# Side-chain swaps in a minibinder for a Tol-Pal-associated thioesterase

The target is the Tol-Pal system-associated acyl-CoA thioesterase of an unclassified Endozoicomonas.

Target sequence: MTDTFSLPVRVYYEDTDAGGIVYHVNYLKFMERARTEYLRTTGYDHQKLLKEKKQLVVVDASVQFKNIAQLDDSLNVTVAVESMGKARMVFLQQCFREGLLICEGRFVVACLNSQSRKPTAITESLRNKLSPDSNSP

Starting binder sequence: SVLERFFELFAGIARRPVEAEDGDARYRVTRRFRDEFGFDYEASAEVEFNAATGTRELTMSLRFLDAAAFDALDQ

Here is the predicted structure of the unmutated complex.
Amino acid sequence: MTDTFSLPVRVYYEDTDAGGIVYHVNYLKFMERARTEYLRTTGYDHQKLLKEKKQLVVVDASVQFKNIAQLDDSLNVTVAVESMGKARMVFLQQCFREGLLICEGRFVVACLNSQSRKPTAITESLRNKLSPDSNSP
Amino acid sequence: SVLERFFELFAGIARRPVEAEDGDARYRVTRRFRDEFGFDYEASAEVEFNAATGTRELTMSLRFLDAAAFDALDQ
Repeated sequence: MTDTFSLPVRVYYEDTDAGGIVYHVNYLKFMERARTEYLRTTGYDHQKLLKEKKQLVVVDASVQFKNIAQLDDSLNVTVAVESMGKARMVFLQQCFREGLLICEGRFVVACLNSQSRKPTAITESLRNKLSPDSNSP
Repeated sequence: SVLERFFELFAGIARRPVEAEDGDARYRVTRRFRDEFGFDYEASAEVEFNAATGTRELTMSLRFLDAAAFDALDQ
């Protein structure tokens, strides 16, 4: 049993081409939503970060597509923090349909000062909540 | 967005039927974009056919061109 965060996503018409196949770019949107909801579990969202003059930006991404998904499919989009630096973190994300791997992505996300647009450190509180290490009581 | 249109243009490459004699062919296209925030990216789409396994894989990637500034901060 894993403690990996997962977001359920239903495929709607708007996600698909005329043949009912999910447009590849929309998996990136599903993965972004999943990262946003994962962030929310820590008590943060993008607006709270912005009030702290911080913005999270994807600075590197790679997504591999293994299988297709279709209209009305129910997908599970996972989020795991693979590594954490001072001003950036790496997310590993996978999209599953009932155990079948549909696609896998790695996203390097950096923290910016929203006014200067320069790299800035991830807040200690947020870093502690996003650490890949499981807390041991 | 410009990035979304770029990736959709290359998604069609991945949907093409596998042709005989593709071998270990690799098809890659790269383009630079500037997003609405003024950041410069390099976006790539790559399709690889592996004749030994009979599989075709699409990889889409995105690279922020000033990423070295963030690496320096992490040092």

Every structure and binding outcome here comes from prediction, not measurement.

Trial 1. The binder takes p.Arg15Met, p.Leu62Tyr and p.Leu73Val. Loop residue Arg15 grazes target Asp17 and Tyr23, strand residue Leu62 pairs backbones with target Ala61, and helix residue Leu73 rests on target Lys86, Ala87, Pro119 and Thr120. With these swaps, the binder is predicted to bind just as before, so the starting design remains the parent sequence. Met15 reaches target His24 and Tyr62 adds packing on target Val58 and Ala61, while Val73 keeps only Ala87 and Pro119. Gains and losses may cancel.

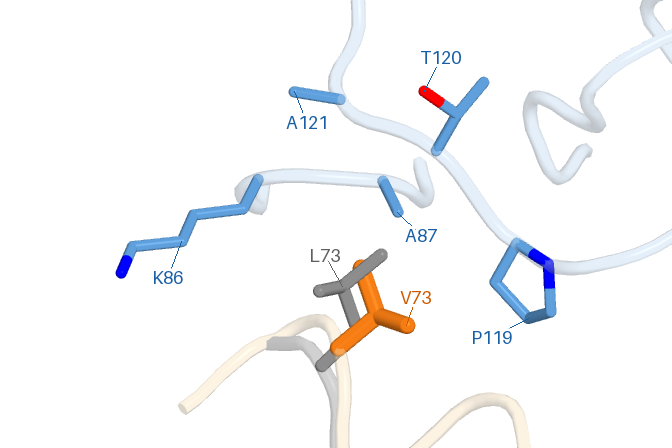
The swap p.Leu73Val beside target Lys86, Ala87, Pro119 and Thr120, with the old side chain gray, the new one orange and target residues blue. The close-ups each come from a single predicted structure, whose polar contacts are dashed; the text counts only contacts that most of the models share.

Trial 2. The swaps are p.Glu8Asp, p.Leu58Gln and p.Leu62Ile. Glu8, in the first helix, skims target Tyr23 and Val25. Leu58 packs against target His24 and Phe65 and, like Leu62, pairs with the target's backbone. Should these be adopted, the target is expected to be held more weakly, so the parent sequence stays. No reliable pose emerges. A polar glutamine between aromatic rings is a plausible cause, though it is not tested alone.

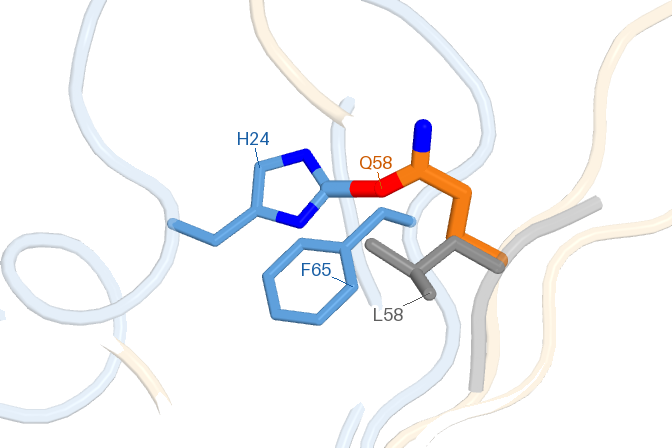
The swap p.Leu58Gln with target His24 and Phe65.

Trial 3. Next come p.Ala11Glu, at a loop position with no lasting contact, and p.Leu62Phe, opposite target Ala61. Predicted affinity is maintained, and neither swap is kept. Glu11 lies against target Tyr23 and hydrogen-bonds to His24, and Phe62 covers target Val58 and Ala61. Binder Thr59 and Asp74 lose contacts, perhaps offsetting these additions.

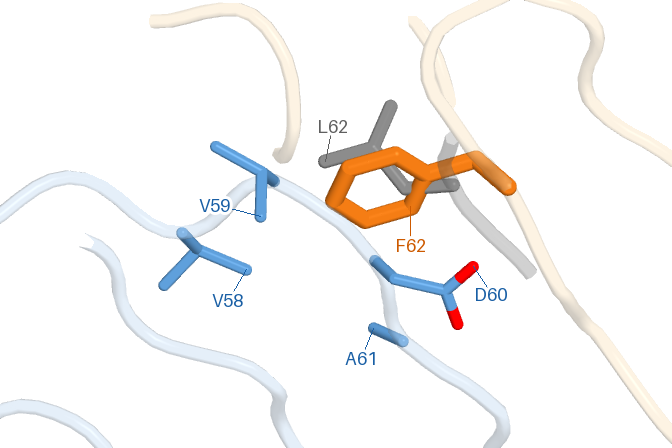
The swap p.Leu62Phe with target Val58, Val59, Asp60 and Ala61.

Trial 4. The single swap p.Phe64Leu changes a strand residue that packs on target Val59 and pairs with its backbone. Judged against the parent sequence, it confers improved binding in the model and is carried forward. Leu64 keeps both interactions and adds a backbone hydrogen bond to target Asp60. Binder Leu3, Ala14 and Tyr41 now meet target Phe107, His24 and Val59, respectively, suggesting that the smaller side chain lets the binder settle differently.

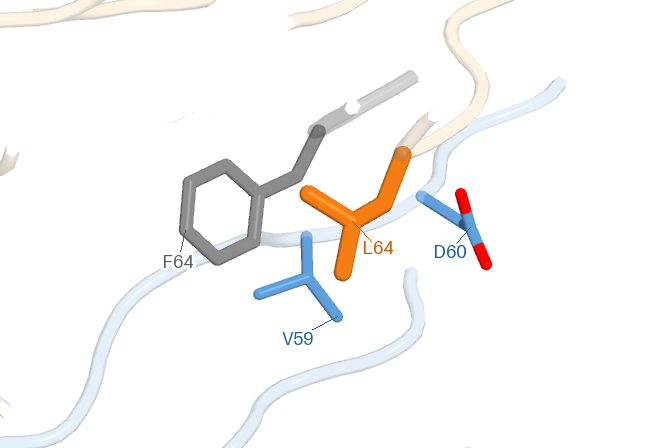
The swap p.Phe64Leu with target Val59 and Asp60.

Trial 5. This mutant carries p.Phe7Arg and p.Phe39Tyr. Phe7, in the first helix, touches target His24 and Val25, and Phe39, in the second strand, touches target Leu112. Predicted binding is enhanced, and both swaps join the parent sequence. Arg7 lies along target Val25, Leu28 and Lys29 and forms a salt bridge with Glu32, while Tyr39 hydrogen-bonds to the backbone of target Arg117. Each combines a nonpolar body with a polar tip, and either could account for the gain.

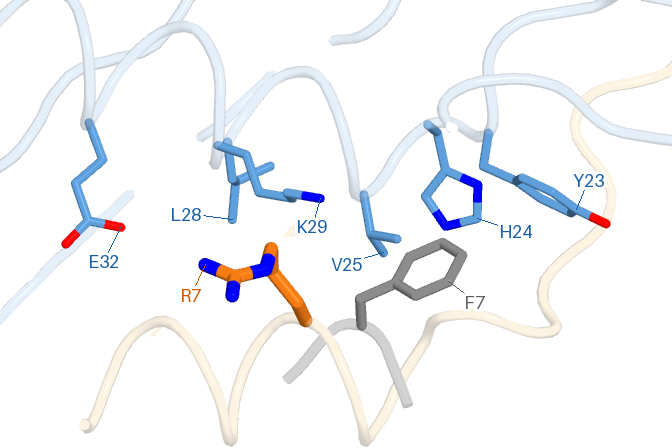
The swap p.Phe7Arg with target His24, Val25, Leu28, Lys29 and Glu32.

Trial 6. The swaps are p.Leu58Ile, p.Met60Phe and p.Leu73Ala. Leu58 sits on target His24 and Phe65, Met60 on target Val25 and Phe65, and Leu73 on target Ala87, Pro119 and Thr120. With these, the binder may well bind more avidly by prediction, and all three are kept. Ile58 preserves its contacts, Phe60 extends to target His24 and Leu28, and Ala73 retains only Pro119. Binder Asp74 and Gln75 gain hydrogen bonds, though Arg7 loses its salt bridge. Fuller hydrophobic packing at 60 and a closer approach near 73 are both possible explanations.

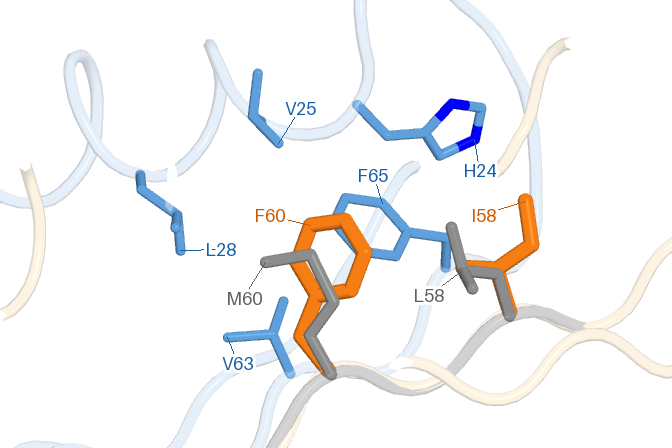
The swaps p.Met60Phe and p.Leu58Ile with target His24, Val25, Leu28, Val63 and Phe65.

Trial 7. Three aromatics change through p.Phe6Ile, p.Tyr41Phe and p.Phe60Trp. Phe6 touches target Leu28, Tyr41 touches target Val59, and Phe60 spans target His24, Val25, Leu28 and Phe65. Should these be adopted, the modelled hold on the target will be weaker, so they are dropped. Ile6 and Phe41 keep their partners, but Trp60 misses Leu28, and binder Leu3, Arg7 and Ala14 each lose a contact. The indole may be too bulky here, though the other swaps could contribute.

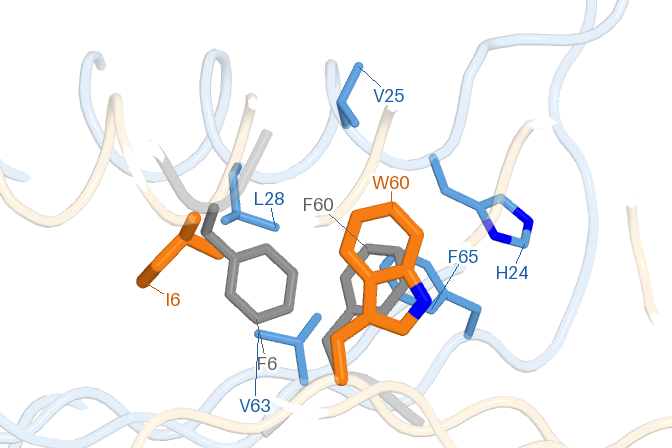
The swaps p.Phe60Trp and p.Phe6Ile with target His24, Val25, Leu28 and Phe65.

Trial 8. The swap p.Ala69Glu alters a second-helix residue resting on target Pro119. Computed affinity is maintained, and the parent sequence stands. Glu69 keeps that contact and forms a salt bridge with target Lys118. Such a pair may pay as much for shedding water as it earns in attraction.

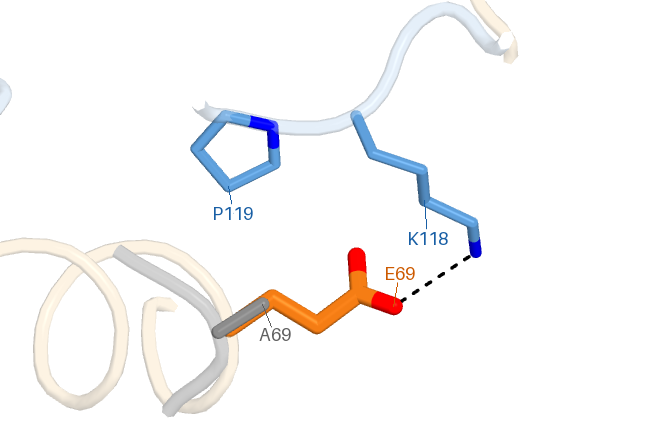
The swap p.Ala69Glu with target Lys118 and Pro119.

Trial 9. The swaps are p.Phe10Leu, p.Tyr39Trp and p.Leu64Met. Phe10 brushes target Val25, Tyr39 bonds to the backbone of target Arg117, and Leu64 pairs with target Val59. Against the parent sequence, they confer greatly diminished predicted binding and are discarded. Leu10 and Met64 keep their partners, but Trp39 only grazes Arg117, and binder Glu36 also loses its hydrogen bond to that residue. Removal of the tyrosine hydroxyl is a likely contributor.

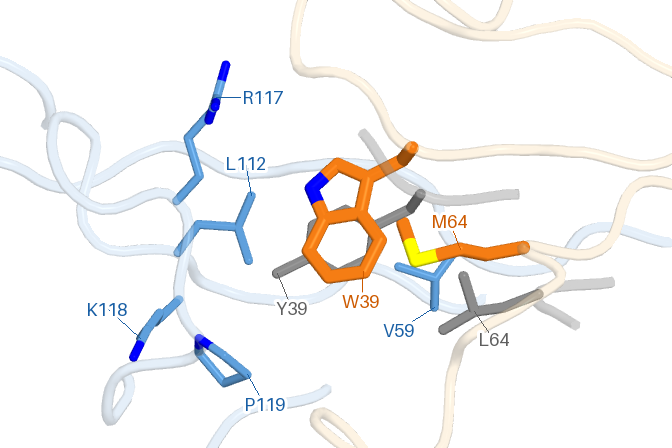
The swaps p.Tyr39Trp and p.Leu64Met with target Val59, Leu112 and Arg117.

Trial 10. This mutant carries only p.Asp74Gln. Asp74, late in the second helix, hydrogen-bonds to the backbone of target Lys86, Ala87 and Arg88 and forms a salt bridge with Arg88. Predicted binding is diminished, and Asp74 stays. Gln74 merely packs on target Ala87 and Pro119, and neighbouring contacts rearrange. A short, charged carboxylate apparently fits this loop in a way the longer, neutral amide cannot.

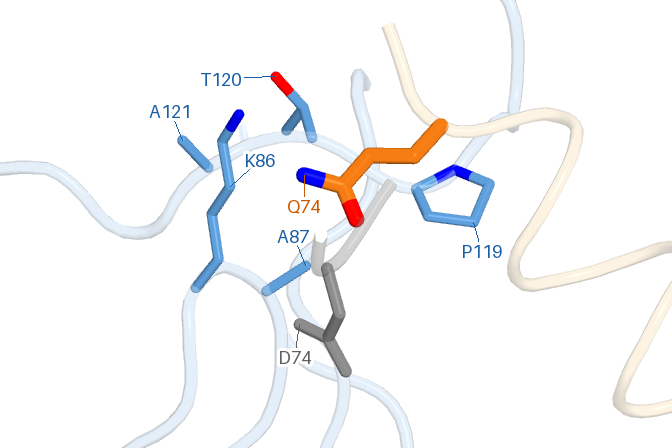
The swap p.Asp74Gln with target Lys86, Ala87 and Pro119, the old binder laid onto the new pose.

Trial 11. The swaps p.Arg7Phe, p.Ile58Leu and p.Ala73Leu restore starting residues. Arg7 lies on target Val25, Leu28 and Lys29, Ile58 on target His24 and Phe65, and Ala73 on target Pro119. With these, the binder is predicted to bind less avidly, so none is kept. Phe7 gives up Lys29, Leu58 matches the old contacts, and Leu73 regains Ala87 and Thr120. Binder Leu3 leaves target Val58 and Phe107, and Phe60 leaves His24, so the added bulk may shift the binder's seating.

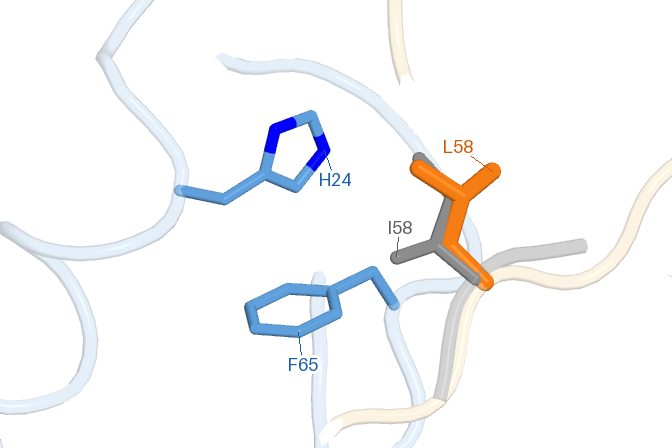
The swap p.Ile58Leu with target His24 and Phe65.

Trial 12. The third strand takes p.Ile58Ser, p.Phe60Gln and p.Leu62Gly. Ile58 and Phe60 cover the target patch around His24 and Phe65, Leu62 touches target Ala61, and all three make backbone hydrogen bonds. Should these be adopted, the target is expected to be held far more weakly, and they are set aside. The model finds no dependable pose. Stripping the hydrophobic face while adding a flexible glycine probably undermines both packing and strand pairing.

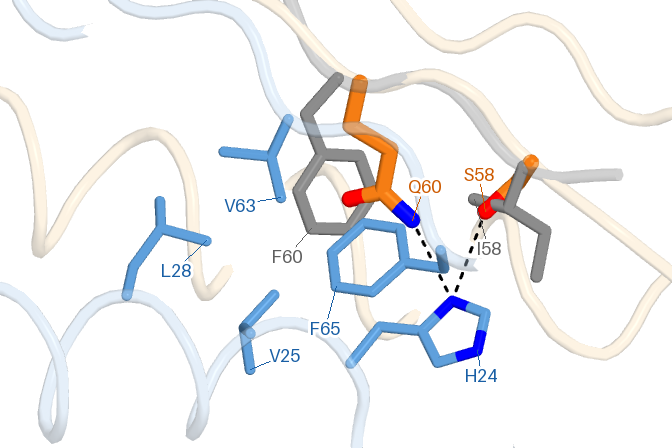
The swaps p.Phe60Gln and p.Ile58Ser with target His24, Val25, Leu28, Val63 and Phe65.

Trial 13. The swaps are p.Ala11Met and p.Phe70Asp. Ala11 skims target Tyr23 and Val25, while Phe70, in the second helix, nestles among target Val59, Arg88, Ala110, Leu112 and Pro119. Predicted affinity decreases sharply, leaving the parent sequence in place. Met11 packs on Tyr23, but Asp70 holds no lasting contact. Trading a ring for a small charged group in this largely nonpolar pocket is the likelier cause.

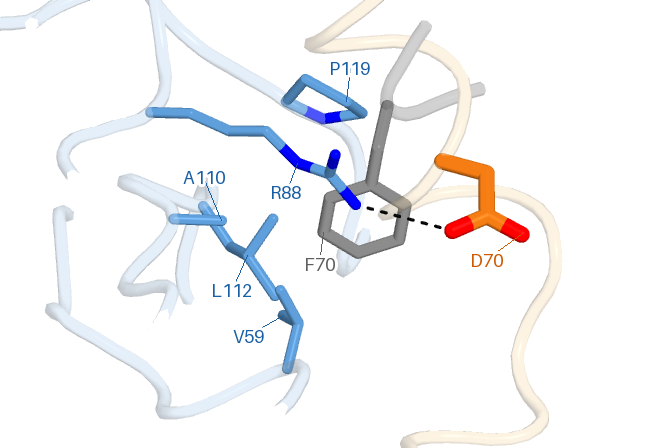
The swap p.Phe70Asp with target Val59, Arg88, Ala110, Leu112 and Pro119.

Trial 14. Here p.Tyr39Asp accompanies p.Arg63Met. Tyr39 bonds to the backbone of target Arg117, and strand residue Arg63 grazes target Val59 and Asp60. Judged against the parent sequence, the pair confers diminished binding in the model and is not retained. Met63 remains marginal, Asp39 loses touch with the target, and binder Glu36 and Phe37 shed contacts. Aspartate presumably cannot replace tyrosine's reach or hydrogen-bond donor, even near an arginine.

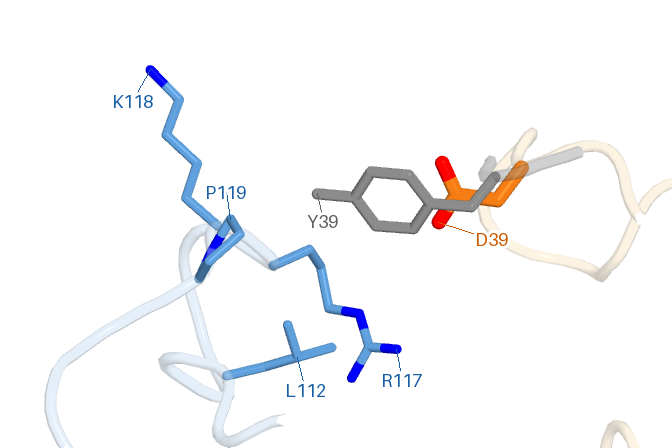
The swap p.Tyr39Asp with target Leu112, Arg117, Lys118 and Pro119.

Trial 15. This mutant carries p.Tyr39Glu and p.Ile58Phe, changing the partner of target Arg117 and a residue packed on target His24 and Phe65. Predicted binding is diminished, and both are dropped. Phe58 keeps the same partners, although binder Ala14 and Arg15 lose nearby contacts. Glu39 finds no steady partner, which suggests that a longer acid is no substitute for the hydroxyl either.

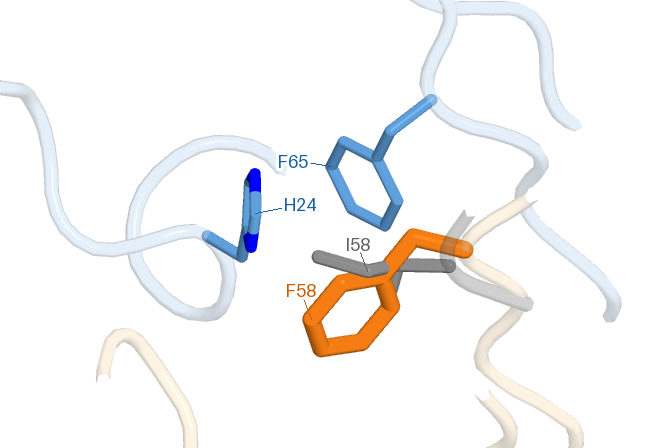
The swap p.Ile58Phe with target His24 and Phe65.

Trial 16. The swaps are p.Arg15Phe, p.Val18Pro and p.Ile58Leu. Arg15 lies on target Asp17 and Tyr23, loop residue Val18 has no steady contact, and Ile58 meets target His24 and Phe65. With these, the binder may well bind just as before, by prediction, and the parent sequence is unchanged. Phe15 takes over His24 from binder Ala14, Pro18 stays clear, and Leu58 mirrors isoleucine. This hints that the loss in trial 11 arises at position 7 or 73.

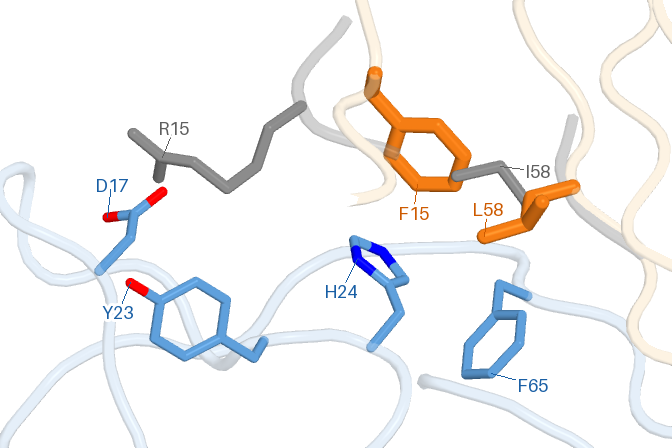
The swaps p.Ile58Leu and p.Arg15Phe with target Asp17, Tyr23, His24 and Phe65.

Trial 17. The swaps are p.Phe6Tyr, p.Leu62Tyr and p.Ala67Glu. Phe6 packs on target Leu28, Leu62 on target Ala61, and loop residue Ala67 brushes target Arg88. Should these be adopted, the computed hold will be far weaker, so none goes forward. Tyr6 disengages, Tyr62 spreads onto target Leu28 and Val58, and Glu67 sits near the like charge of target Asp60. Since Tyr62 is tolerated in trial 1, repulsion or the lost Phe6 packing seems likelier, though crowding in this newer parent sequence is possible.

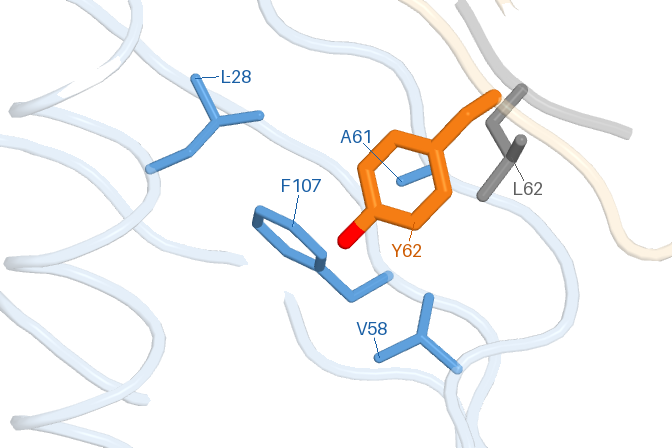
The swap p.Leu62Tyr with target Leu28, Val58, Ala61 and Phe107.

Trial 18. The binder takes p.Arg15Glu and p.Ser61Glu. Arg15 rests on target Asp17 and Tyr23, and strand residue Ser61 skims target Ala61 and Ser62. Predicted affinity increases, and both enter the parent sequence. Glu15 keeps Tyr23 and hydrogen-bonds to the side chain and backbone of target His24, while Glu61 stays peripheral. Those bonds are the visible explanation, but Glu15 is not isolated, and similar bonds from Glu11 bring no net gain in trial 3.

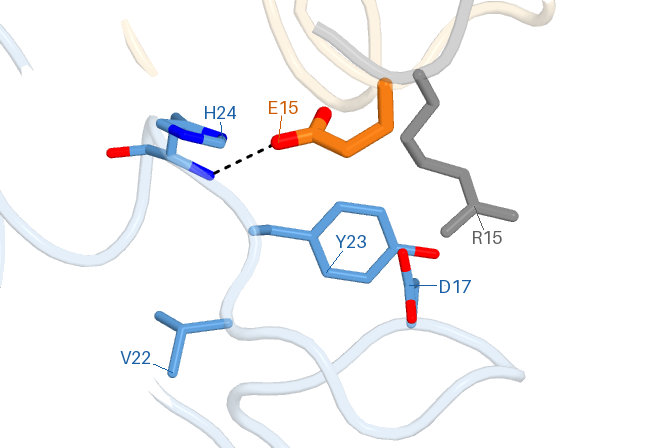
The swap p.Arg15Glu with target Asp17, Val22, Tyr23 and His24.

Trial 19. The swap p.Ala69Glu returns on the updated parent sequence, where Ala69 still touches target Pro119. It confers no change in predicted binding and is not kept. The salt bridge to target Lys118 forms again, evidently with little net benefit.

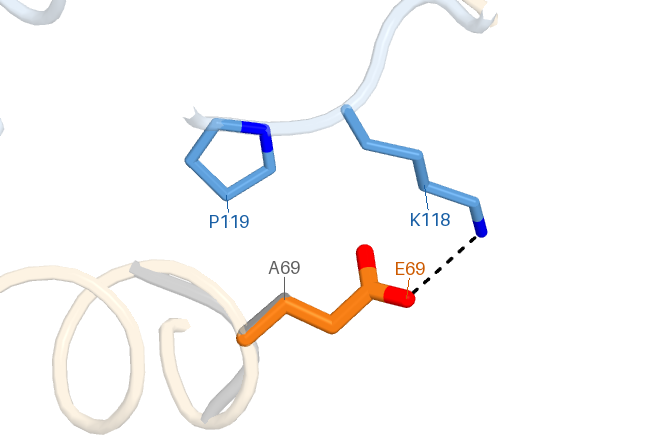
The swap p.Ala69Glu beside target Lys118 and Pro119.

The best design is that of trial 18, which has a confidently modelled interface and is predicted to bind far better than the starting binder. It carries p.Phe7Arg, p.Arg15Glu, p.Phe39Tyr, p.Leu58Ile, p.Met60Phe, p.Ser61Glu, p.Phe64Leu and p.Leu73Ala.

Final binder sequence: SVLERFRELFAGIAERPVEAEDGDARYRVTRRFRDEFGYDYEASAEVEFNAATGTREITFELRLLDAAAFDAADQ

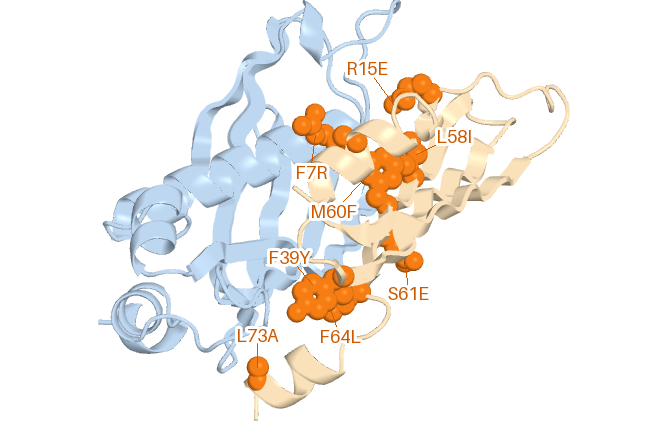
The final complex, with the target pale blue, the binder pale orange and side chains that differ from the start as orange spheres.

The predictions favor a binder strand that pairs through positions 58, 60, 62 and 64 with target Phe65, Val63, Ala61 and Val59. Its side chains should be hydrophobic: isoleucine or leucine at 58, phenylalanine at 60, and leucine rather than phenylalanine at 64. Beside it, binder Phe70 fills the pocket around target Ala110 and Leu112, Asp74 grips target Lys86 through Arg88, and Tyr39 reaches the backbone of target Arg117. Binder Phe6, Arg7, Glu15 and Ala73 also belong to the favored set, although each is tested only alongside other swaps.

The predictions disfavor glutamine at binder position 74. With less certainty, because the swaps come in groups, they disfavor polar residues at 58, 60 or 70, tryptophan at 39 or 60, and acids at 39 or at 67, near target Asp60. Extra contacts alone, such as a salt bridge from binder position 69, need not improve predicted binding.